The surface of glutamate 5-kinase covered by this binder consists of a helical stretch, where leucine, isoleucine and phenylalanine side chains lie among lysines, together with adjoining strands and loops. The binder is a 64-residue miniprotein with three helices.

Target sequence: MGLRDKIQSKLSKAFDNKLADAVHTFTCQRITYSGKYDRVTGKYEFEEVVNYSGHGVLFGSYNQYEVQSLGVLATDKKATLLQNEVTAKPLVNDEWITPSGKFKVMFVGQDPAKTIWKVQLRSV

Starting binder sequence: SSEEILRRVRELFARFKNSDNEDIREGAKLLYGKAMIMADFTGGNFDREVADALREAIALLAAQ

Predicted starting complex, target first:
């Protein structure tokens, strides 16, 4: 067991207990189209699929100050996840499937230390 | 205190973020990220269980 796993182990019980109702999972499939566009069929020649998922993602709401100052919707969600717990960078327009519904990624930020993705989500 | 824990976490991250050892580097990133997420969730007020867990993780990383 490496140091990262030992640190995770020391934190997991207390953090899981504290965050239990705020932490959820999601899945995402991103399809990117390329090649020639066929106007008759409305389809591109090629598609590329990227799948990624997250577990232990901290979901939250925007407070009244954030709604007023940032121009987000009061019904938007914020998601905070560790960068090393996902295999792909979240991108704007990605769609996340969660236990509470489907959300579109509206904005992706990160902390200065580049350890966290900070994501604005909108129900779709 | 929660402030002292966060100061220690930031110090350890600065020390190890560029370590040649991937396990140490990733451990430092994990501790920092988890501590920052919890600080945001709790408003910087760690209860005793969270504080104790953070101190244990700090000790593991500091021993490197």
């Amino acid at each position: 067991m490496g140091l990262r796993d030992k640190i995770q182990s020391k934190l997991s019980k207390a953090f899981d207990n504290k965050l239990a109702d705020a932490v959820h999972t999601f899945t995402c499939q991103r399809i990117t189209y390329s090649g020639k566009y066929d106007r008759v069929t409305g389809k591109y020649e090629f598609e590329e699929v990227v799948n990624y998922s997250g577990h232990g993602v901290l979901f939250g709401s925007y407070n009244q100050y954030e709604v007023q100052s940032l121009g987000v919707l009061a019904t938007d969600k914020k998601a905070t996840l560790l960068q090393n717990e996902v295999t792909a960078k979240p991108l704007v327009n990605d769609e996340w499937i969660t236990p509470s519904g489907k959300f579109k990624v509206m904005f992706v930020g990160q902390d200065p230390a580049k350890t966290i993705w900070k994501v604005q989500l909108r129900s779709v | 205190s929660s402030e002292e824990i966060l100061r220690r976490v930031r110090e350890l991250f600065a020390r190890f973020k560029n370590s040649d050892n991937e396990d140490i580097r990733e451990g430092a990133k994990l501790l920092y990220g988890k501590a920052m997420i919890m600080a945001d969730f709790t408003g910087g007020n760690f209860d005793r269980e969270v504080a104790d867990a953070l101190r244990e993780a700090i000790a593991l990383l500091a021993a490197q």

All structures and outcomes described here are computed from models of the interface, not measured. Each design carries one binder edit and is compared with the reference, the best design up to that point.

Introduced into the second helix, E26A is predicted to be neutral for binding and is not kept. Alanine rests against target Arg4 as glutamate does, suggesting that the negative charge contributes little despite the nearby arginine.

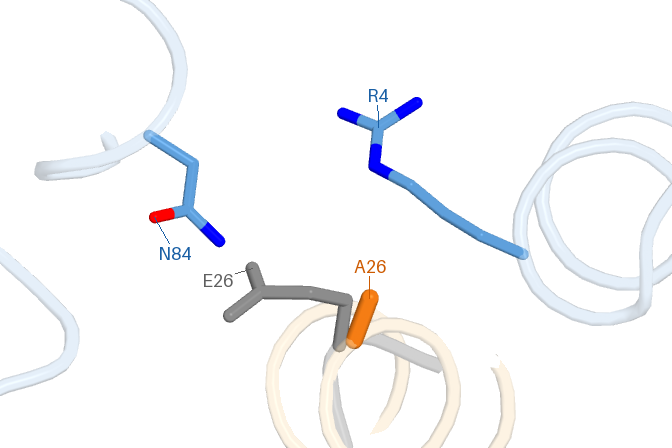
E26A beside target Arg4 and Asn84, with the old side chain in gray, the new one in orange and target residues in blue. Only one of the repeated predictions is pictured each time, with dashes for its possible hydrogen bonds; the discussion ignores those that don't recur across predictions.

K29E, also in the second helix, is classed as neutral for predicted affinity, and the reference stands. Lysine lies against target Thr115, whereas glutamate finds no lasting partner, so that contact appears dispensable.

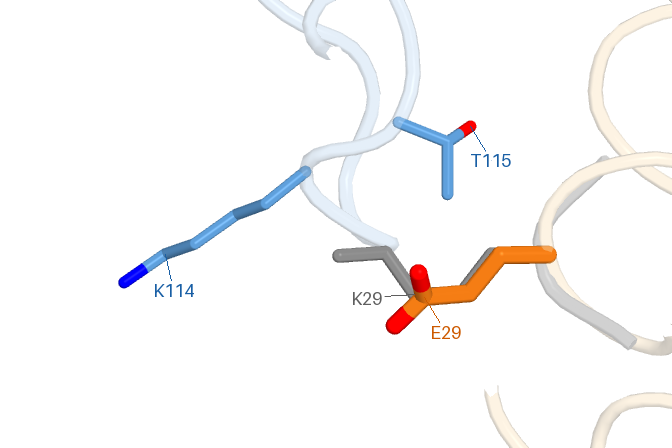
K29E with target Lys114 and Thr115.

For T42Y, late in the second helix, the prediction is reduced binding. Both side chains only graze target Lys18, but with tyrosine present, binder Met38 and Phe41 lose their packing against that lysine. The ring may disturb its neighbours while adding nothing itself.

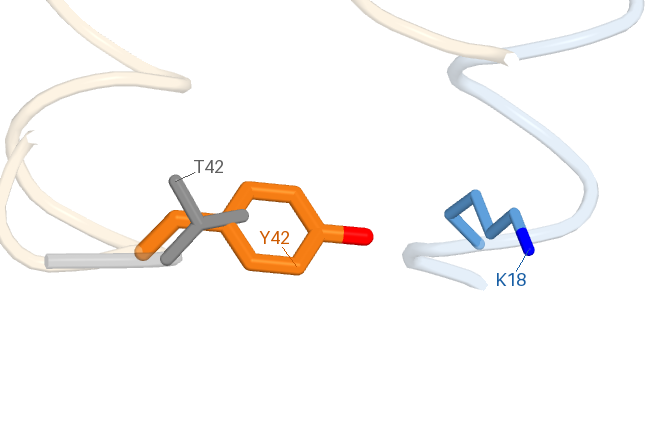
T42Y with target Lys18.

The modelled effect of A57D, in the third helix, is to reduce binding sharply. Alanine sits against target Leu11, while the aspartate design cannot be placed reliably on the target, leaving its contacts unknown. A plausible cause is the cost of burying a charge against leucine.

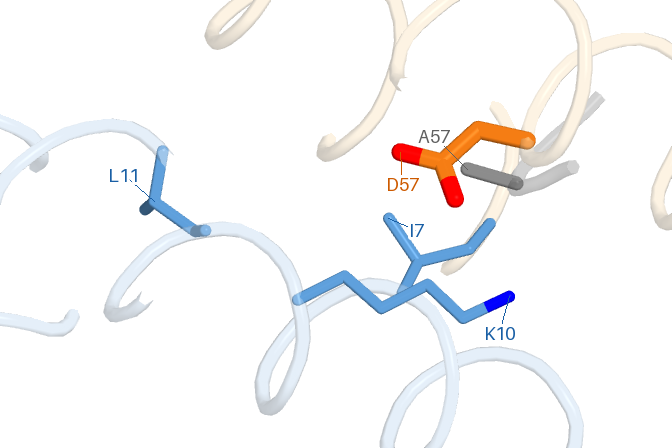
A57D with target Ile7, Lys10 and Leu11.

I37Y, in the second helix, yields a stronger predicted binder, which becomes the reference. Isoleucine contacts target Leu58, Thr80, Leu82 and Ile116. Tyrosine keeps both leucines, reaches target Leu19 and forms a hydrogen bond to the backbone of target Gly56. Binder Asp40 also gains a hydrogen bond to target Thr80 and a salt bridge to target Lys118, although binder Phe13 and Tyr32 leave target Thr115. A ring tipped with a hydroxyl seems well matched to a nonpolar patch with accessible backbone at its edge.

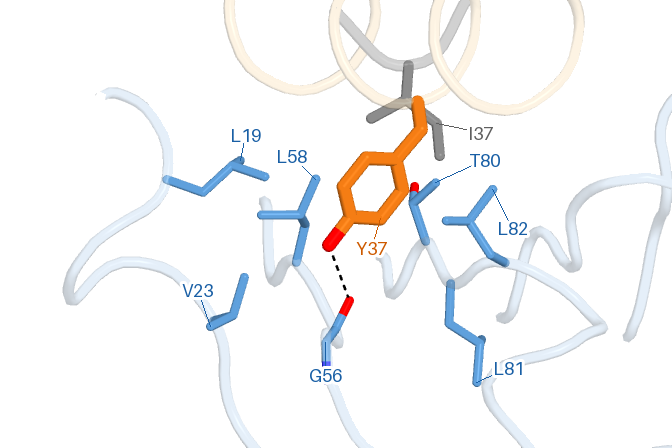
I37Y with target Leu19, Gly56, Leu58, Thr80 and Leu82.

Relative to this reference, G27S in the second helix strengthens the computed interaction and is carried forward. Glycine scarcely reaches target Arg4 and Ile7, whereas serine meets target Leu3 and hydrogen-bonds to the Arg4 backbone. Farther away, binder Glu49 gains a salt bridge to target Lys18. The benefit may come from the new hydrogen bond, and perhaps from replacing a flexible glycine within a helix.

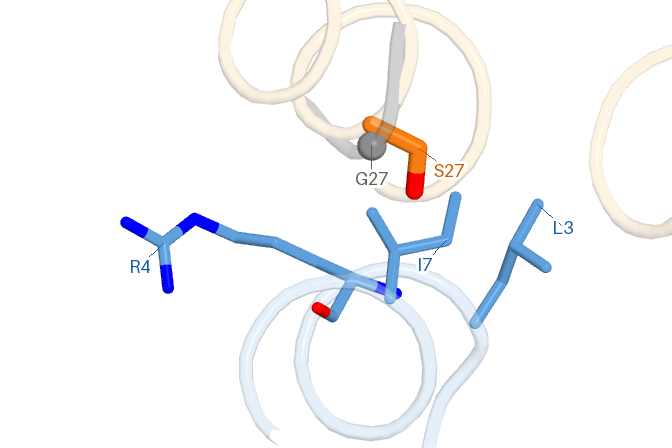
G27S with target Leu3, Arg4 and Ile7.

Placed early in the third helix, E49P is a neutral change for predicted binding and is not retained. Glutamate contacts target Ala14 and pairs with target Lys18, while proline only brushes Ala14. Either the salt bridge matters little, or packing regained by binder Met38, Ala53 and Leu60 offsets its loss.

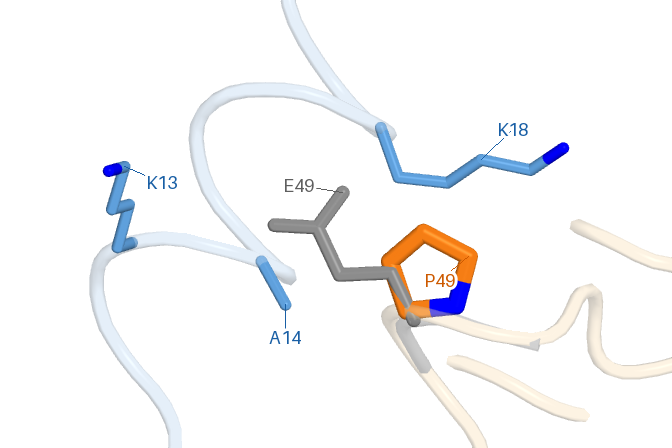
E49P with target Lys13, Ala14 and Lys18.

L30F, in the second helix, is classed as enhancing predicted affinity and joins the reference. Phenylalanine touches the same target residues as leucine, namely Arg4, Ile7 and Gln8, and its broader ring may cover them more fully. Adjustments elsewhere could also contribute: binder Leu31, Met38 and Ala53 pick up target Ile7, Lys18 and Leu11, respectively, although binder Asp23 loses its hydrogen bond to the target Arg4 backbone.

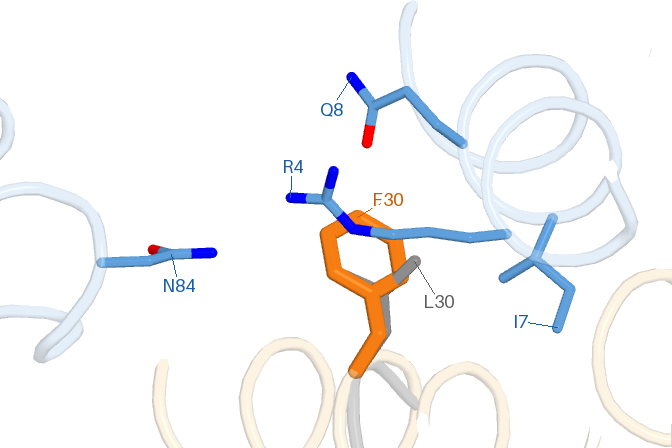
L30F with target Arg4, Ile7, Gln8 and Asn84.

For M38V, in the second helix, the prediction is greatly reduced binding. Methionine spans target Phe15, Lys18 and Leu19, but valine reaches only Phe15. Nonpolar character alone appears insufficient when the side chain is short and branched.

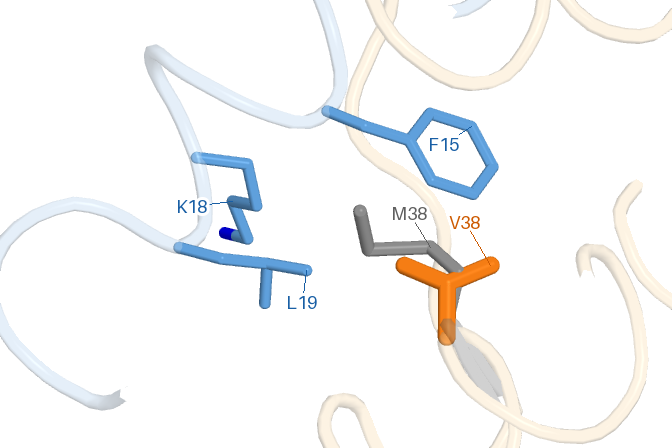
M38V with target Phe15, Lys18 and Leu19.

What Y37E does in the model is weaken binding severely. Glutamate touches target Leu58 and Thr80, giving up the ring's contacts with target Leu19 and Leu82 and its hydrogen bond to Gly56. The salt bridge between binder Asp40 and target Lys118 also disappears. A carboxylate probably suits this leucine-rich patch poorly.

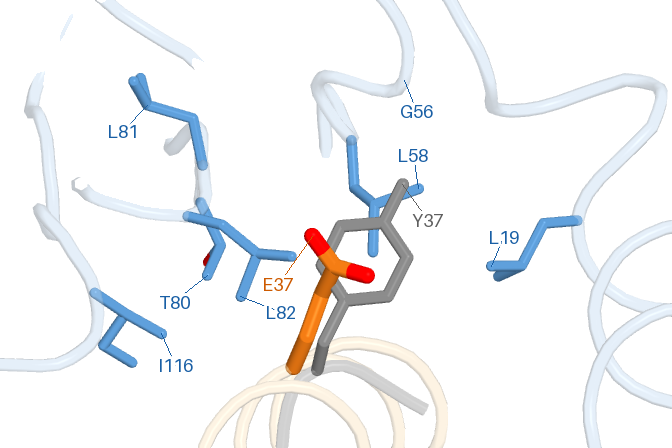
Y37E with target Leu19, Gly56, Leu58, Thr80 and Leu82.

F41Y, in the second helix, leaves a weaker predicted binder. Both rings contact target Leu19 and Ala22, but tyrosine exchanges target Lys18 and Leu58 for Val57. Its hydroxyl gains no hydrogen bond to the target and may push the ring out of a better position.

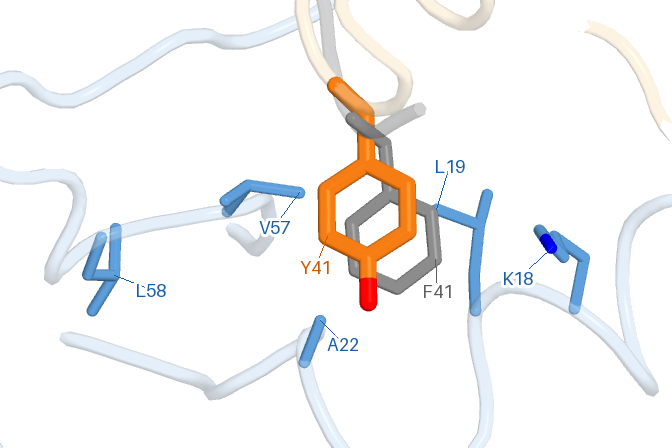
F41Y with target Lys18, Leu19, Ala22, Val57 and Leu58.

Compared with the reference, D23F, early in the second helix, makes the modelled interaction weaker. Aspartate lies against target Leu3 and hydrogen-bonds to its backbone, whereas phenylalanine hardly meets that residue. The loss of this polar anchor seems to outweigh a new hydrogen bond from binder Lys29 to the backbone of target Lys114.

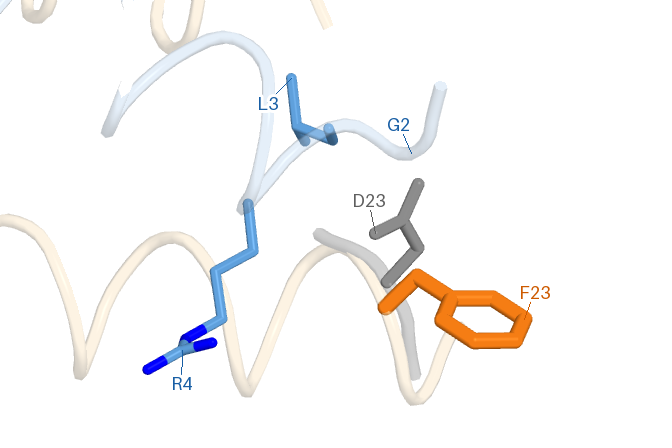
D23F with target Gly2, Leu3 and Arg4.

Introduced into the reference, K29Y is a large setback for predicted binding. Tyrosine keeps the lysine's contact with target Thr115. Elsewhere, binder Leu31 loses target Ile7, and binder Leu60 trades target Leu3 for Lys10. These shifts do not clearly explain so large an effect at a position that earlier tolerates glutamate.

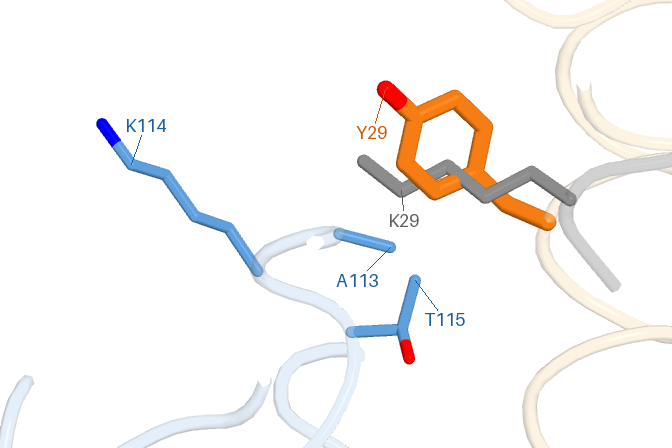
K29Y with target Ala113, Lys114 and Thr115.

Q64V, at the binder's C-terminus, is rated neutral for computed affinity and is not adopted. Either side chain rests on target Leu3, so this peripheral contact seems indifferent to polarity.

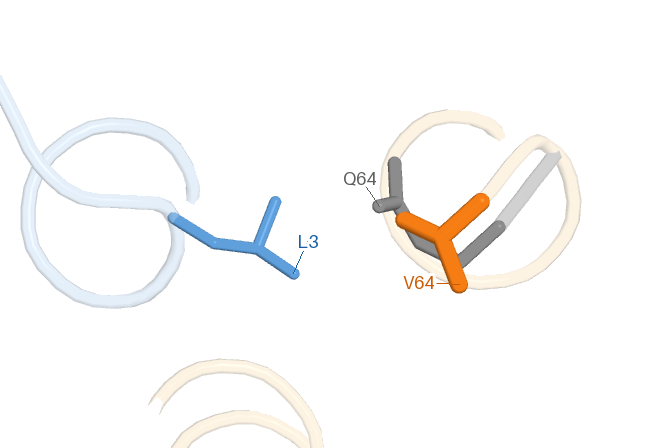
Q64V with target Leu3.

In the case of S27L, binding is predicted to fall. Leucine touches target Leu3, Arg4 and Ile7 but cannot make serine's hydrogen bond to the Arg4 backbone. Binder Asp23 also loses its hold on target Leu3, and binder Phe30 its contact with Arg4, suggesting that the larger side chain crowds this corner.

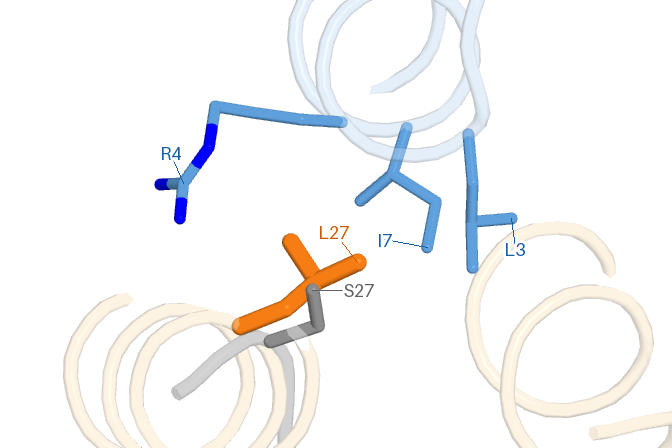
S27L with target Leu3, Arg4 and Ile7.

The expected effect of L61V, in the third helix, is to leave binding about as it is, and leucine stays. Leucine only skims target Leu3 and Ile7, while valine settles against Ile7 without evident benefit.

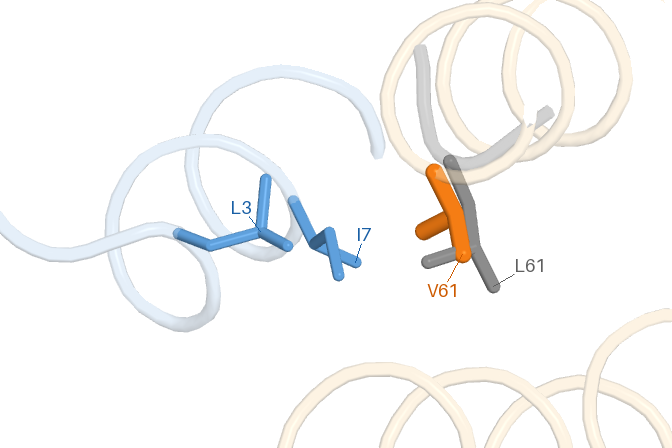
L61V with target Leu3 and Ile7.

M38Q leaves the design a far weaker binder in the prediction. Like valine, glutamine keeps target Phe15 and loses Lys18 and Leu19. Since glutamine approaches methionine in length, the two edits together suggest that this site needs both reach and nonpolar character.

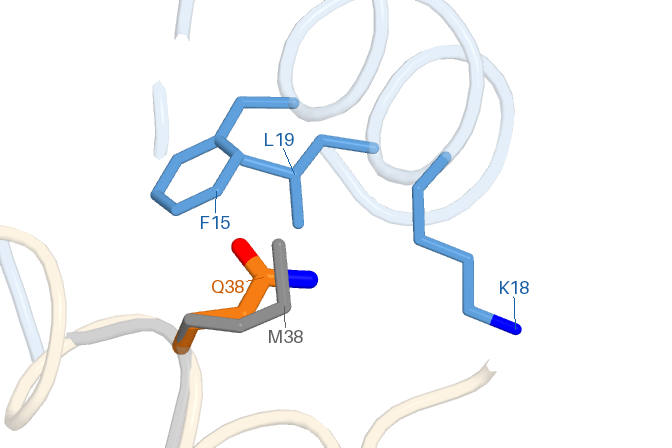
M38Q with target Phe15, Lys18 and Leu19.

Relative to the reference, L60R in the third helix makes the computed interaction much weaker. Leucine fits against target Leu3, Lys6 and Ile7. Arginine retains only Leu3 and brings its positive charge close to Lys6, while binder Ala53 and Ala57 both lose target Leu11. Repulsion and lost packing probably act together.

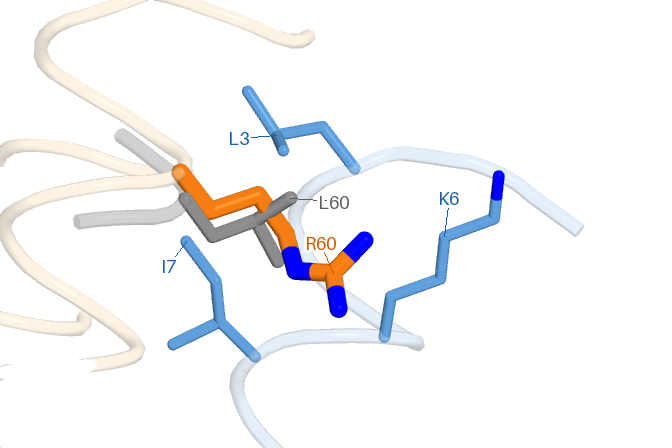
L60R with target Leu3, Lys6 and Ile7.

Introduced into the middle of the second helix, K34F is a major setback for modelled binding. Phenylalanine contacts target Leu11 and Phe15, as lysine does, but binder Tyr37 loses packing against target Leu19 and Gly56, and binder Leu31 against target Ile7. The rigid ring may displace neighbours that a flexible lysine accommodates.

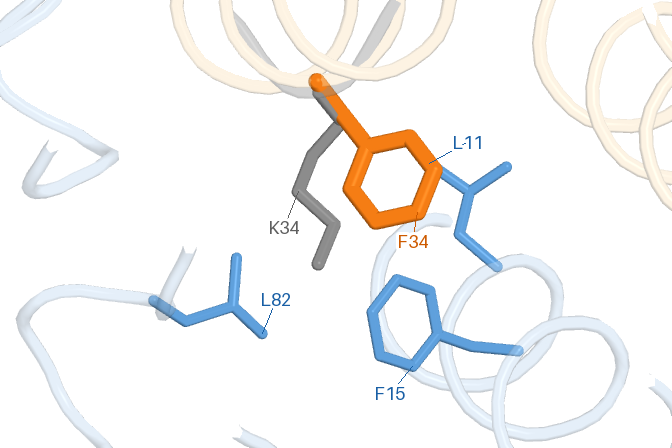
K34F with target Leu11, Phe15 and Leu82, the old binder superposed on the new pose.

The best design overall carries I37Y, G27S and L30F. It is predicted to bind far better than the starting design, and its interface is modelled with confidence.

Final binder sequence: SSEEILRRVRELFARFKNSDNEDIRESAKFLYGKAMYMADFTGGNFDREVADALREAIALLAAQ

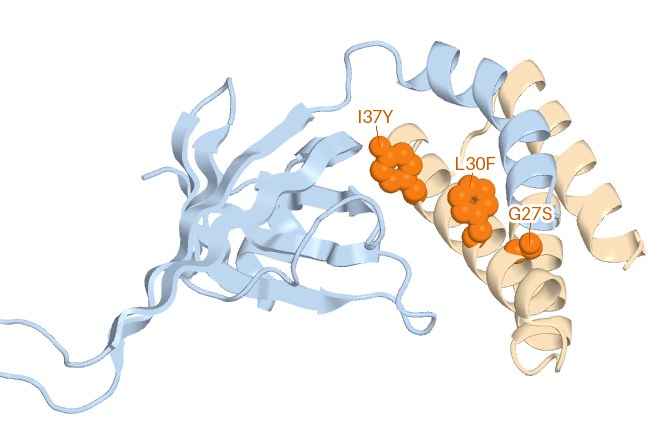
The final complex, with the target in pale blue, the binder in pale orange and the side chains changed by G27S, L30F and I37Y as orange spheres.

The predictions favour a binder whose second and third helices cover the target's nonpolar side chains, with hydrogen bonds to target backbone at both ends of the second helix. At one end, they favour tyrosine at binder position 37, lying among the target's leucines and bonding to Gly56, supported by a long nonpolar methionine at 38 and phenylalanine at 41. At the other, they favour the small polar binder residues Asp23 and Ser27 against the backbone of target Leu3 and Arg4, with binder Phe30 over target Ile7. In the third helix, Ala57 and Leu60 supply nonpolar packing against target Leu11 and Ile7, respectively.

Binder positions 26, 49, 61 and 64 tolerate the substitutions examined. The predictions argue against glutamate at 37, aspartate at 57 and arginine at 60, against a short or polar residue at 38, and against an added hydroxyl at 41. They also disfavour leucine at 27 and aromatic rings at 23, 29, 34 and 42, even where the ring preserves the original contacts.